Antibody mutations at the surface of a Tudor domain protein

The starting design is an antibody Fv, modelled with both chains against a Bacteroidota protein, the hypervirulence associated protein TUDOR domain-containing protein.

Target: MIRQGSKVRWQWASGTASGKVIESWDHTVSKTIKGSQITRRGEPGNKALLIRQEDGDEVLKLESEVEKV

Starting design: VH: EVQLLESGGGVVQPGGSLRLSCAASGFTISSYAMNWVRQAPGRGLEWVSAISVVRGSTYYADSVKGRFTISRDNSKNTLYLQMNSLRAEDTAVYYCAKDPPLGGILIIGKAESYWGQGTLVTVSS VL: DIVMTQSPLSLPVTPGEPASISCRSSQSFVKSGDVDIIDWYLQKPGQSPQLLIYLVSNRFSGVPDRFSGSGSGTDFTLKISRVEAEDVGVYYCMQDFQYPFTFGQGTRLEIK

Predicted structure:
């Protein structure tokens, strides 16, 4: 159900953050984000998602860590 | 400190069954993917099975699919491998391992790696 | 399944000399990101495997700087700049990119 273009939200600090899914993977991915190497283990039932927020920042999350809006 | 302690190995005839246990301490087993890796005498390492964090999805090497079942009991902080229809080629030391350093979010410099000492399973007629 | 192929399988080394171990994957990890998902383990005689290098080139905590990893695409290398007696054991490369996870066959390092 979550795929490229989906809007998602997740818990961040004392509130929520949101963004749009740019790409997803059903395997392990590693990306350099803001100078840090972030690695997430995607799986067929819990994909790794590259998400772009409105301010242009990107995050790497698993499907299980987000909700579709 | 993190510890993984395997038990339940032994000698069994072909066609028999064994259940291996891996008692974890120093971390919550349900927060990480957990793996079984085996090593036949004088041979290399072979990944056998994993149970993931999300809903406990399970994965198996083709060599054990349909015969082995990985599971965990979060209340006992223990990982299991139920081995049925055992064959001579299943003879090995079986290691329990916390997922390679790539569980969840990995930040360089904060990688973790933990393996038990292994338990020997011998399948002989 | 991704096949990991190591060479050499047996590596006798004179103490103080360098050693190099090759690992090749049957397919590339490109398109998943900036970094390949290859780890290296050492199993010393009578011990459980221990992590040496993760994500191609990152030394695990406590691993001496004489160990280094490199590579990209399908070709990866573990190097030991000066072999010491404590380095004896079997070295495995491993991919944990996708299930089923797979190890190389192992390279047995021995002192001549």
């Amino acid at each position: 159900m979550i795929r490229q273009g989906s809007k998602v939200r997740w818990q961040w600090a004392s509130g929520t953050a949101s963004g749009k899914v740019i790409e997803s993977w059903d395997h392990t991915v590693s990306k350099t984000i803001k100078g840090s190497q972030i690695t997430r283990r995607g799986e067929p039932g819990n994909k790794a998602l590259l998400i772009r927020q409105e301010d242009g920042d990107e995050v790497l999350k698993l499907e299980s860590e987000v909700e579709k809006v | 400190e993190v510890q993984l302690l395997e038990s339940g190995g032994g000698v069994v005839q072909p066609g028999g069954s064994l259940r291996l246990s891996c008692a974890a301490s120093g971390f919550t087993i349900s927060s990480y993917a957990m793996n079984w890796v085996r090593q036949a005498p004088g041979r290399g390492l072979e990944w056998v099975s994993a149970i993931s964090v999300v809903r406990g999805s399970t994965y198996y090497a083709d060599s054990v699919k349909g015969r082995f079942t990985i599971s965990r009991d979060n209340s006992k902080n223990t990982l299991y491998l139920q081995m049925n229809s055992l064959r001579a080629e299943d003879t090995a030391v079986y290691y329990c391992a916390k997922d390679p350093p790539l569980g969840g979010i990995l930040i360089i410099g904060k990688a973790e790696s933990y393996w038990g000492q292994g338990t020997l399973v011998t399948v002989s007629s | 399944d991704i096949v990991m192929t190591q060479s050499p399988l047996s590596l006798p080394v004179t103490p103080g000399e360098p050693a190099s171990i090759s690992c090749r994957s049957s397919q590339s990890f490109v398109k998943s990101g900036d970094v390949d998902i290859i780890d290296w383990y050492l199993q010393k005689p009578g011990q459980s495997p221990q992590l040496l290098i993760y994500l191609v080139s990152n030394r695990f905590s406590g691993v001496p700087d004489r160990f280094s990893g490199s590579g990209s695409g399908t070709d990866f290398t573990l190097k030991i700049s000066r072999v010491e007696a404590e380095d004896v054991g079997v070295y495995y490369c491993m991919q944990d990119f996708q299930y089923p996870f797979t190890f190389g066959q192992g390279t047995r390092l021995e002192i001549k």

Numbering is sequential along each chain. Heavy-chain CDR-H3 lies along target Gln37 to Arg41, while CDR-H2 reaches target Glu43 and Ser64. Light-chain CDR-L1 and CDR-L3 follow target His27 to Thr32. Heavy-chain Asp99 and light-chain Asp96 both form salt bridges with target Arg41.

All structures and binding outcomes here are computed predictions, not measurements. Each variant is built on, and compared with, the working design, the best so far.

Variant 1. Light-chain Gln98, in CDR-L3, grazes target His27 and is mutated to Arg. This is predicted to enhance affinity. The arginine packs against target His27 and forms a salt bridge with target Asp26, which probably explains the gain. Light-chain Asp34 also trades backbone hydrogen bonds for a salt bridge with target Lys31. Arg98 is carried forward.

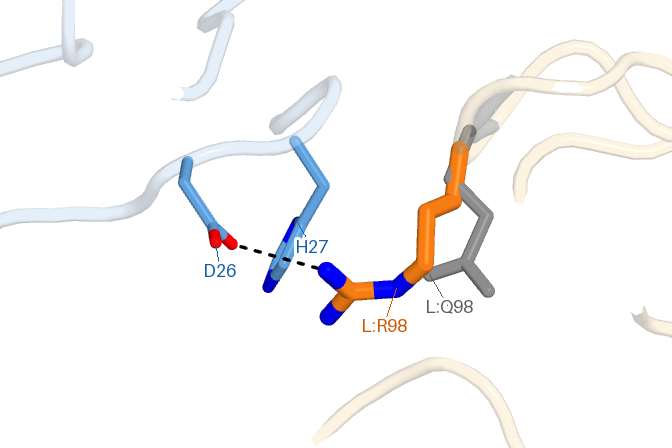
Light-chain Gln98 to Arg beside target Asp26 and His27, with the old side chain gray, the new one orange and target residues blue. These views use one predicted model apiece and draw its polar contacts as dashes; the text goes by what most predictions agree on, which may be fewer bonds.

Variant 2. Heavy-chain Val54, in CDR-H2, rests on target Ser64 and is mutated to Ile. The mutation is likely neutral for binding. Isoleucine makes no lasting contact, suggesting that this patch contributes little. The working design stands.

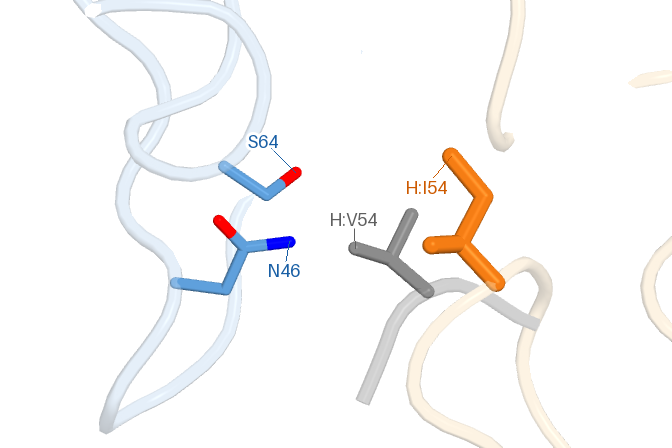
Heavy-chain Val54 to Ile, with target Asn46 and Ser64.

Variant 3. The mutations are heavy-chain Ile105 to Thr and Leu106 to Arg, with light-chain Ile37 to Leu and Phe97 to Ile. The old residues pack against target Ile38, Thr39, Thr28 and His27, respectively. Predicted binding is far worse, and no reliable pose emerges. Disturbing so much hydrophobic packing may be responsible, but no single mutation can be blamed.

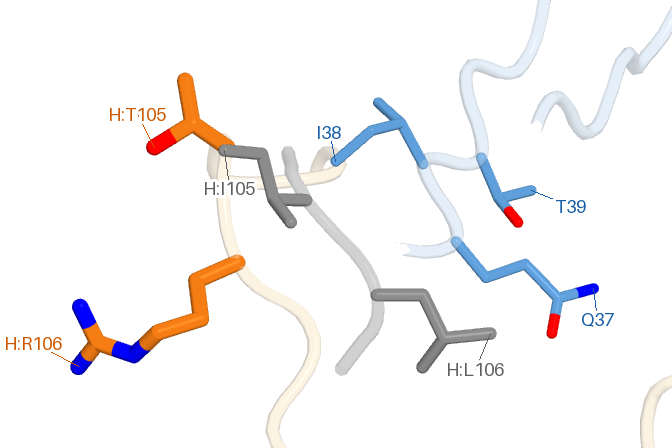
Heavy-chain Ile105 to Thr and Leu106 to Arg, laid onto the earlier pose beside target Gln37, Ile38 and Thr39.

Variant 4. Heavy-chain Ser57 to Tyr and Gly104 to Asn accompany light-chain Lys31 to Ser and Phe97 to Arg. The first three old residues only brush the target, while the phenylalanine packs on target His27 and hydrogen-bonds to target Thr28 through its backbone. Predicted binding is about unchanged, so none is kept. Heavy-chain Tyr57 gains packing on target Glu43 and Gly45. Light-chain Arg97 preserves the phenylalanine's contacts, suggesting that a ring is not essential there.

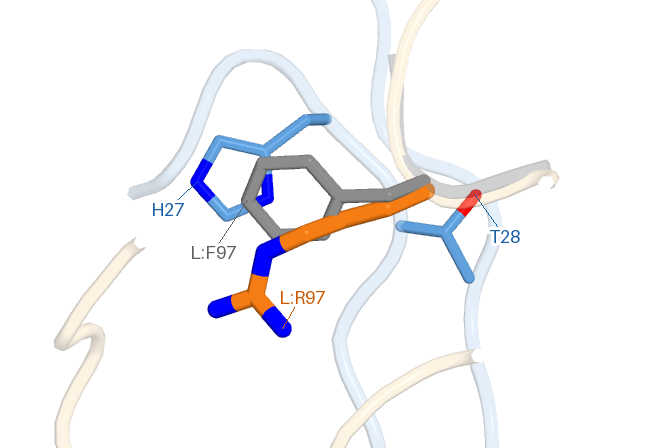
Light-chain Phe97 to Arg, with target His27 and Thr28.

Variant 5. Heavy-chain Val54 to Ile is paired with light-chain Arg98 to Gln. The old residues touch target Ser64 and target Asp26 and His27, respectively. The pair is a predicted step backward, with no dependable pose. Since the isoleucine alone is neutral, losing the arginine's salt bridge is the likely cause.

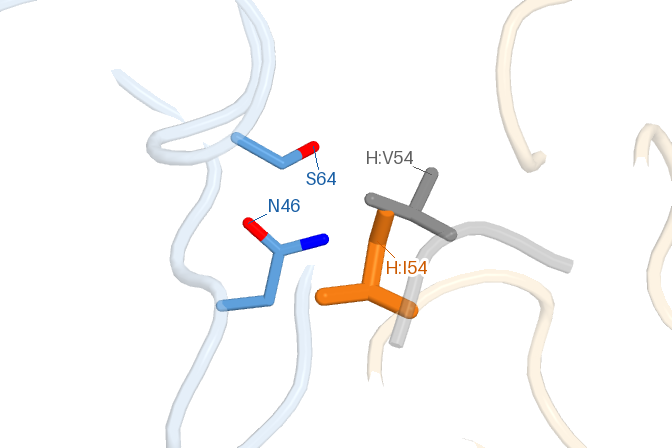
Heavy-chain Val54 to Ile beside target Asn46 and Ser64.

Variant 6. Heavy-chain Ser57 to Arg, Tyr59 to Asn and Pro101 to Asp join light-chain Tyr99 to Arg. Both tyrosines pack on target Glu43, the heavy-chain one also hydrogen-bonding to it; the serine skims it, and the proline skims target Arg41. Introducing these is predicted to keep affinity about level. Light-chain Arg99 forms a salt bridge with target Glu43, but heavy-chain Asn59 scarcely reaches that residue, so gains and losses may cancel. The working design stands.

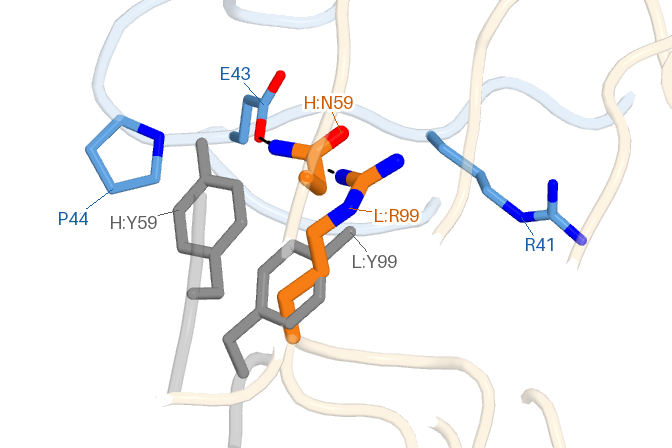
Light-chain Tyr99 to Arg and heavy-chain Tyr59 to Asn, with target Arg41, Glu43 and Pro44.

Variant 7. The mutations are light-chain Asn58 to Ser and Phe97 to Tyr. The asparagine, in CDR-L2, grazes target Gln37, and the phenylalanine lies against target His27 and Thr28. The pair is predicted to enhance affinity. Tyrosine keeps the old contacts and adds a hydrogen bond to target His27, while serine makes no steady contact. The added hydroxyl is a plausible cause, though it is not tested alone. Both are carried forward.

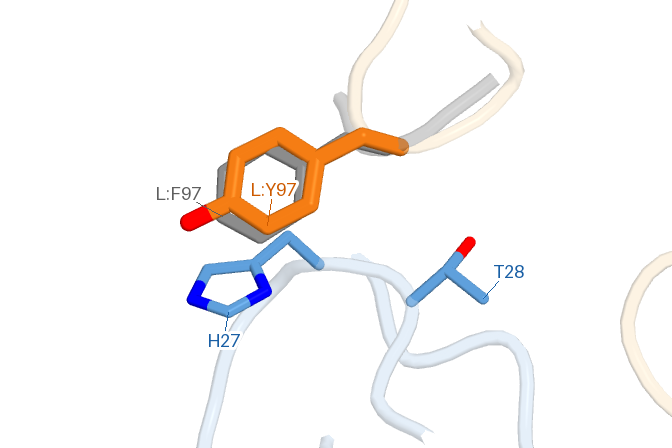
Light-chain Phe97 to Tyr, with target His27 and Thr28.

Variant 8. Heavy-chain Ser52 to Phe accompanies light-chain Ile37 to Leu. The serine hydrogen-bonds to target Glu43, and the isoleucine packs on target Thr28. The pair is likely very detrimental to binding, and yields no trustworthy pose. Phenylalanine adds bulk and cannot make the serine's bond. However, the leucine also appears in variant 3, so either mutation could be responsible.

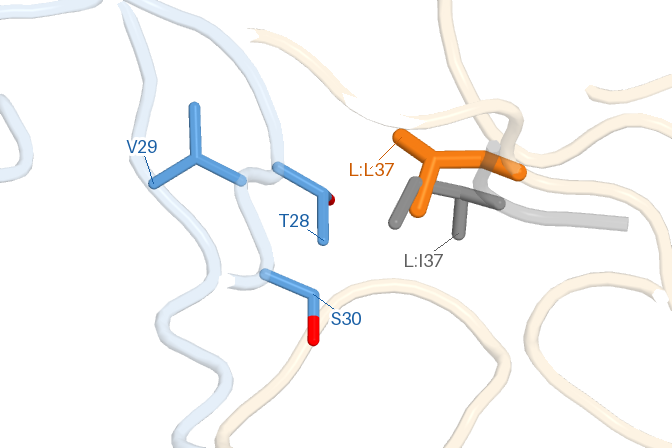
Light-chain Ile37 to Leu, laid onto the earlier pose beside target Thr28, Val29 and Ser30.

Variant 9. Light-chain Asp34, the CDR-L1 partner of target Lys31, is mutated to Glu. Under this mutation, predicted binding is worse. Glutamate touches target Trp25 and Val29 but loses the salt bridge and approaches target Glu23. The longer side chain probably carries its charge too near that acid.

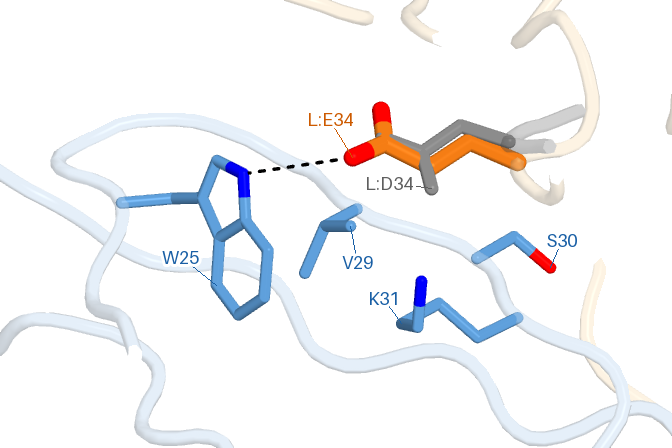
Light-chain Asp34 to Glu, with target Trp25, Val29, Ser30 and Lys31.

Variant 10. Heavy-chain Pro101, in CDR-H3, lightly touches target Thr39 and Arg41 and is mutated to Tyr. This is predicted to make a better binder. The ring packs against target Thr28, Thr39 and Arg41, apparently filling space that proline leaves open. Tyr101 joins the working design.

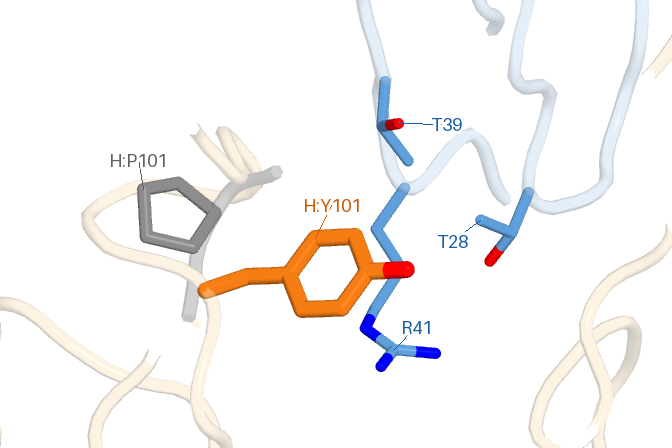
Heavy-chain Pro101 to Tyr, with target Thr28, Thr39 and Arg41.

Variant 11. Heavy-chain Ser57 to Glu comes with light-chain Ser32 to Asn, Arg98 to Leu and Phe101 to Arg. The old residues meet target Glu43 (lightly), Lys31, Asp26 and Arg41, respectively. The set is a large predicted step backward. Heavy-chain Glu57 sits near target Glu43, light-chain Arg101 sits near target Arg41, and the salt bridge to target Asp26 disappears. Repulsion between like charges probably compounds that loss.

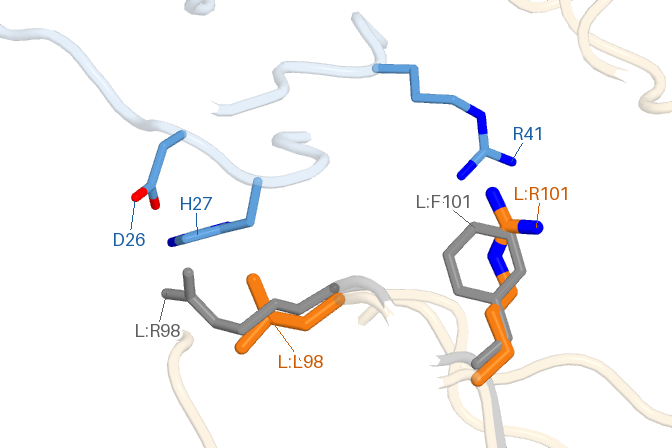
Light-chain Arg98 to Leu and Phe101 to Arg, with target Asp26, His27 and Arg41.

Variant 12. The mutations, all heavy-chain, are Ser31 to Lys, Val54 to Ile, Gly103 to Leu and Gly104 to Asn. The serine has no steady contact, the valine and Gly103 brush target Ser64 and Leu62 respectively, and Gly104 shares a backbone hydrogen bond with target Arg41. Introducing them raises predicted affinity. Asn104 adds packing and hydrogen bonding at target Arg41 and a hydrogen bond to target Glu43, while Ile54 packs on target Ser64. The asparagine may matter most, but it also appears in neutral variant 4, so any benefit seems to depend on context. All four are carried forward.

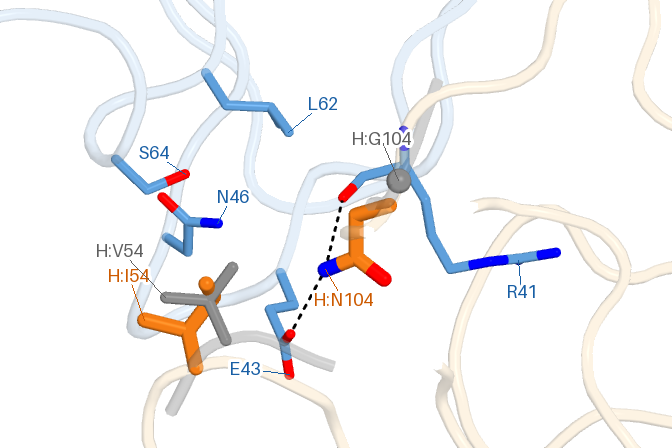
Heavy-chain Gly104 to Asn and Val54 to Ile, with target Arg41, Glu43, Asn46, Leu62 and Ser64.

Variant 13. Heavy-chain Ser57 to Asn, Asp99 to Leu and Ile105 to Leu join light-chain Tyr97 to Phe. The serine grazes target Glu43, the aspartate pairs with target Arg41, the isoleucine packs on target Arg40 and Glu65, and the tyrosine hydrogen-bonds to target His27. The set is predicted to reduce affinity sharply. Heavy-chain Asn57 gains a hydrogen bond to target Glu43, but the aspartate's salt bridge, the tyrosine's side-chain bond and the packing on target Glu65 vanish. Any of these losses may contribute.

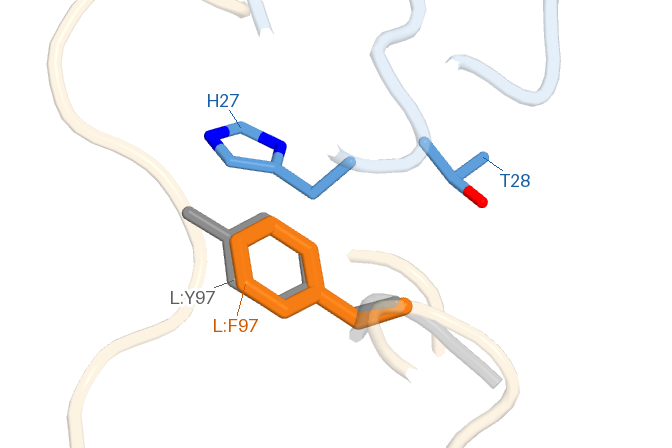
Light-chain Tyr97 to Phe, with target His27 and Thr28.

Variant 14. Heavy-chain Asp99, salt-bridged to target Arg41, is mutated to Ser. This is likely very detrimental to binding. Serine still hydrogen-bonds to the arginine, which suggests that the negative charge itself matters and could also explain much of variant 13.

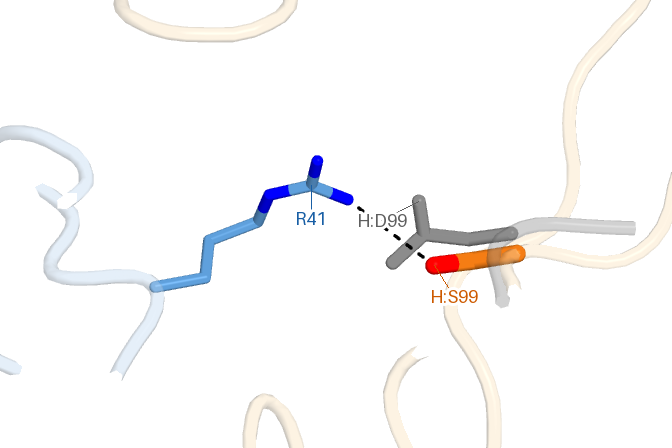
Heavy-chain Asp99 to Ser, with target Arg41.

Variant 15. Light-chain Asp34 to Glu is paired with light-chain Phe101 to Leu. The old residues contact target Lys31 and Arg41, respectively. Predicted binding is worse. This time glutamate keeps the salt bridge, but it again approaches target Glu23, and leucine loses touch with target Arg41. Repulsion and lost packing may both count.

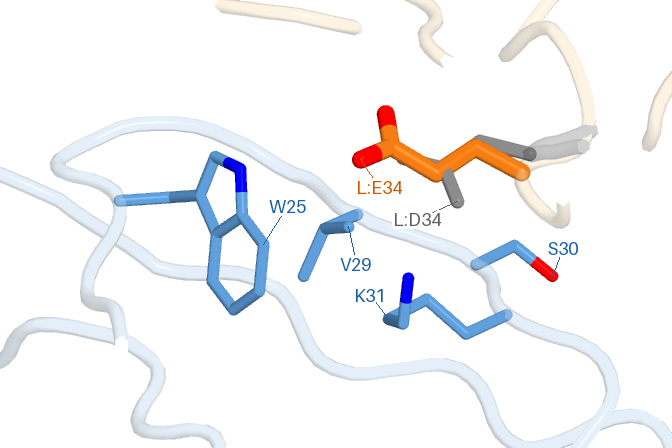
Light-chain Asp34 to Glu beside target Trp25, Val29, Ser30 and Lys31.

Variant 16. Heavy-chain Val53 to Ile, Tyr59 to Glu and Pro101's replacement, Tyr101, to Arg accompany light-chain Asp34 to Asn. The valine has no steady contact; the others engage target Glu43, the patch around target Arg41, and target Lys31, respectively. The result is predicted to be a far poorer binder, with no reliable pose. Like charges could meet at target Glu43 and Arg41, and a salt bridge is removed, but these causes cannot be separated.

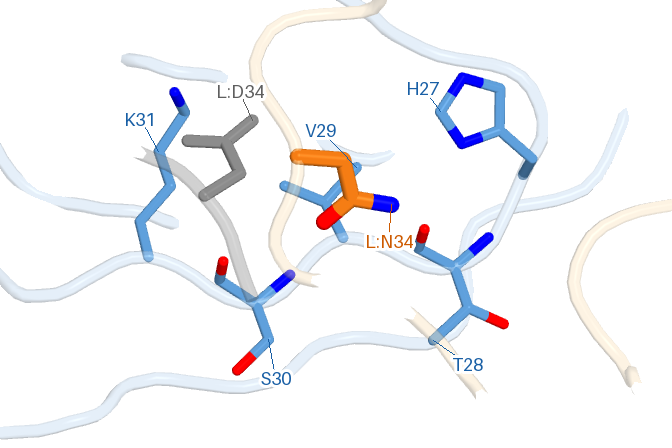
Light-chain Asp34 to Asn, laid onto the earlier pose beside target His27 through Lys31.

The best design is variant 12, with a confidently modelled interface and far better predicted binding than the start. It carries heavy-chain Lys31, Ile54, Tyr101, Leu103 and Asn104, and light-chain Ser58, Tyr97 and Arg98.

Final design: VH: EVQLLESGGGVVQPGGSLRLSCAASGFTISKYAMNWVRQAPGRGLEWVSAISVIRGSTYYADSVKGRFTISRDNSKNTLYLQMNSLRAEDTAVYYCAKDPYLLNILIIGKAESYWGQGTLVTVSS VL: DIVMTQSPLSLPVTPGEPASISCRSSQSFVKSGDVDIIDWYLQKPGQSPQLLIYLVSSRFSGVPDRFSGSGSGTDFTLKISRVEAEDVGVYYCMQDYRYPFTFGQGTRLEIK

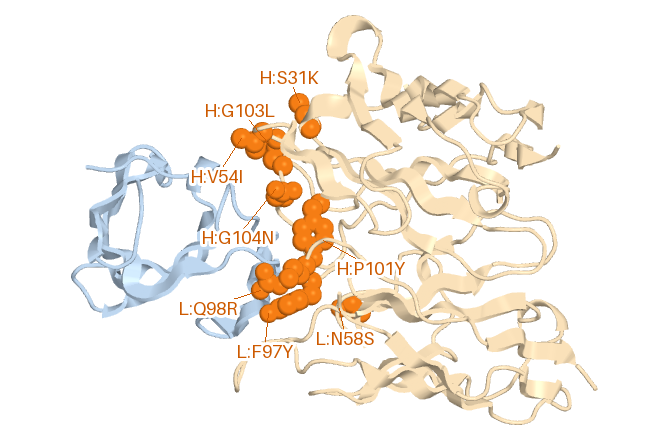
The final complex, with the target pale blue, the binder pale orange and side chains that differ from the start as orange spheres.

The predictions favor a binder organized around target Arg41, with an acid at heavy-chain 99 and an aromatic ring at heavy-chain 101. They also favor arginine at light-chain 98 for target Asp26, and the short acid, aspartate, at light-chain 34 for target Lys31.

With less certainty, since these positions change only alongside others, they favor tyrosine at light-chain 97, phenylalanine at light-chain 101, and hydrogen-bond donors facing target Glu43 at heavy-chain 52, 59 and 104. The same caution applies to keeping the hydrophobic packing of heavy-chain Ile105 and Leu106 and light-chain Ile37. The predictions disfavor removing the salt bridges, placing acids near target Glu23 or Glu43, and placing positive charge beside target Arg41.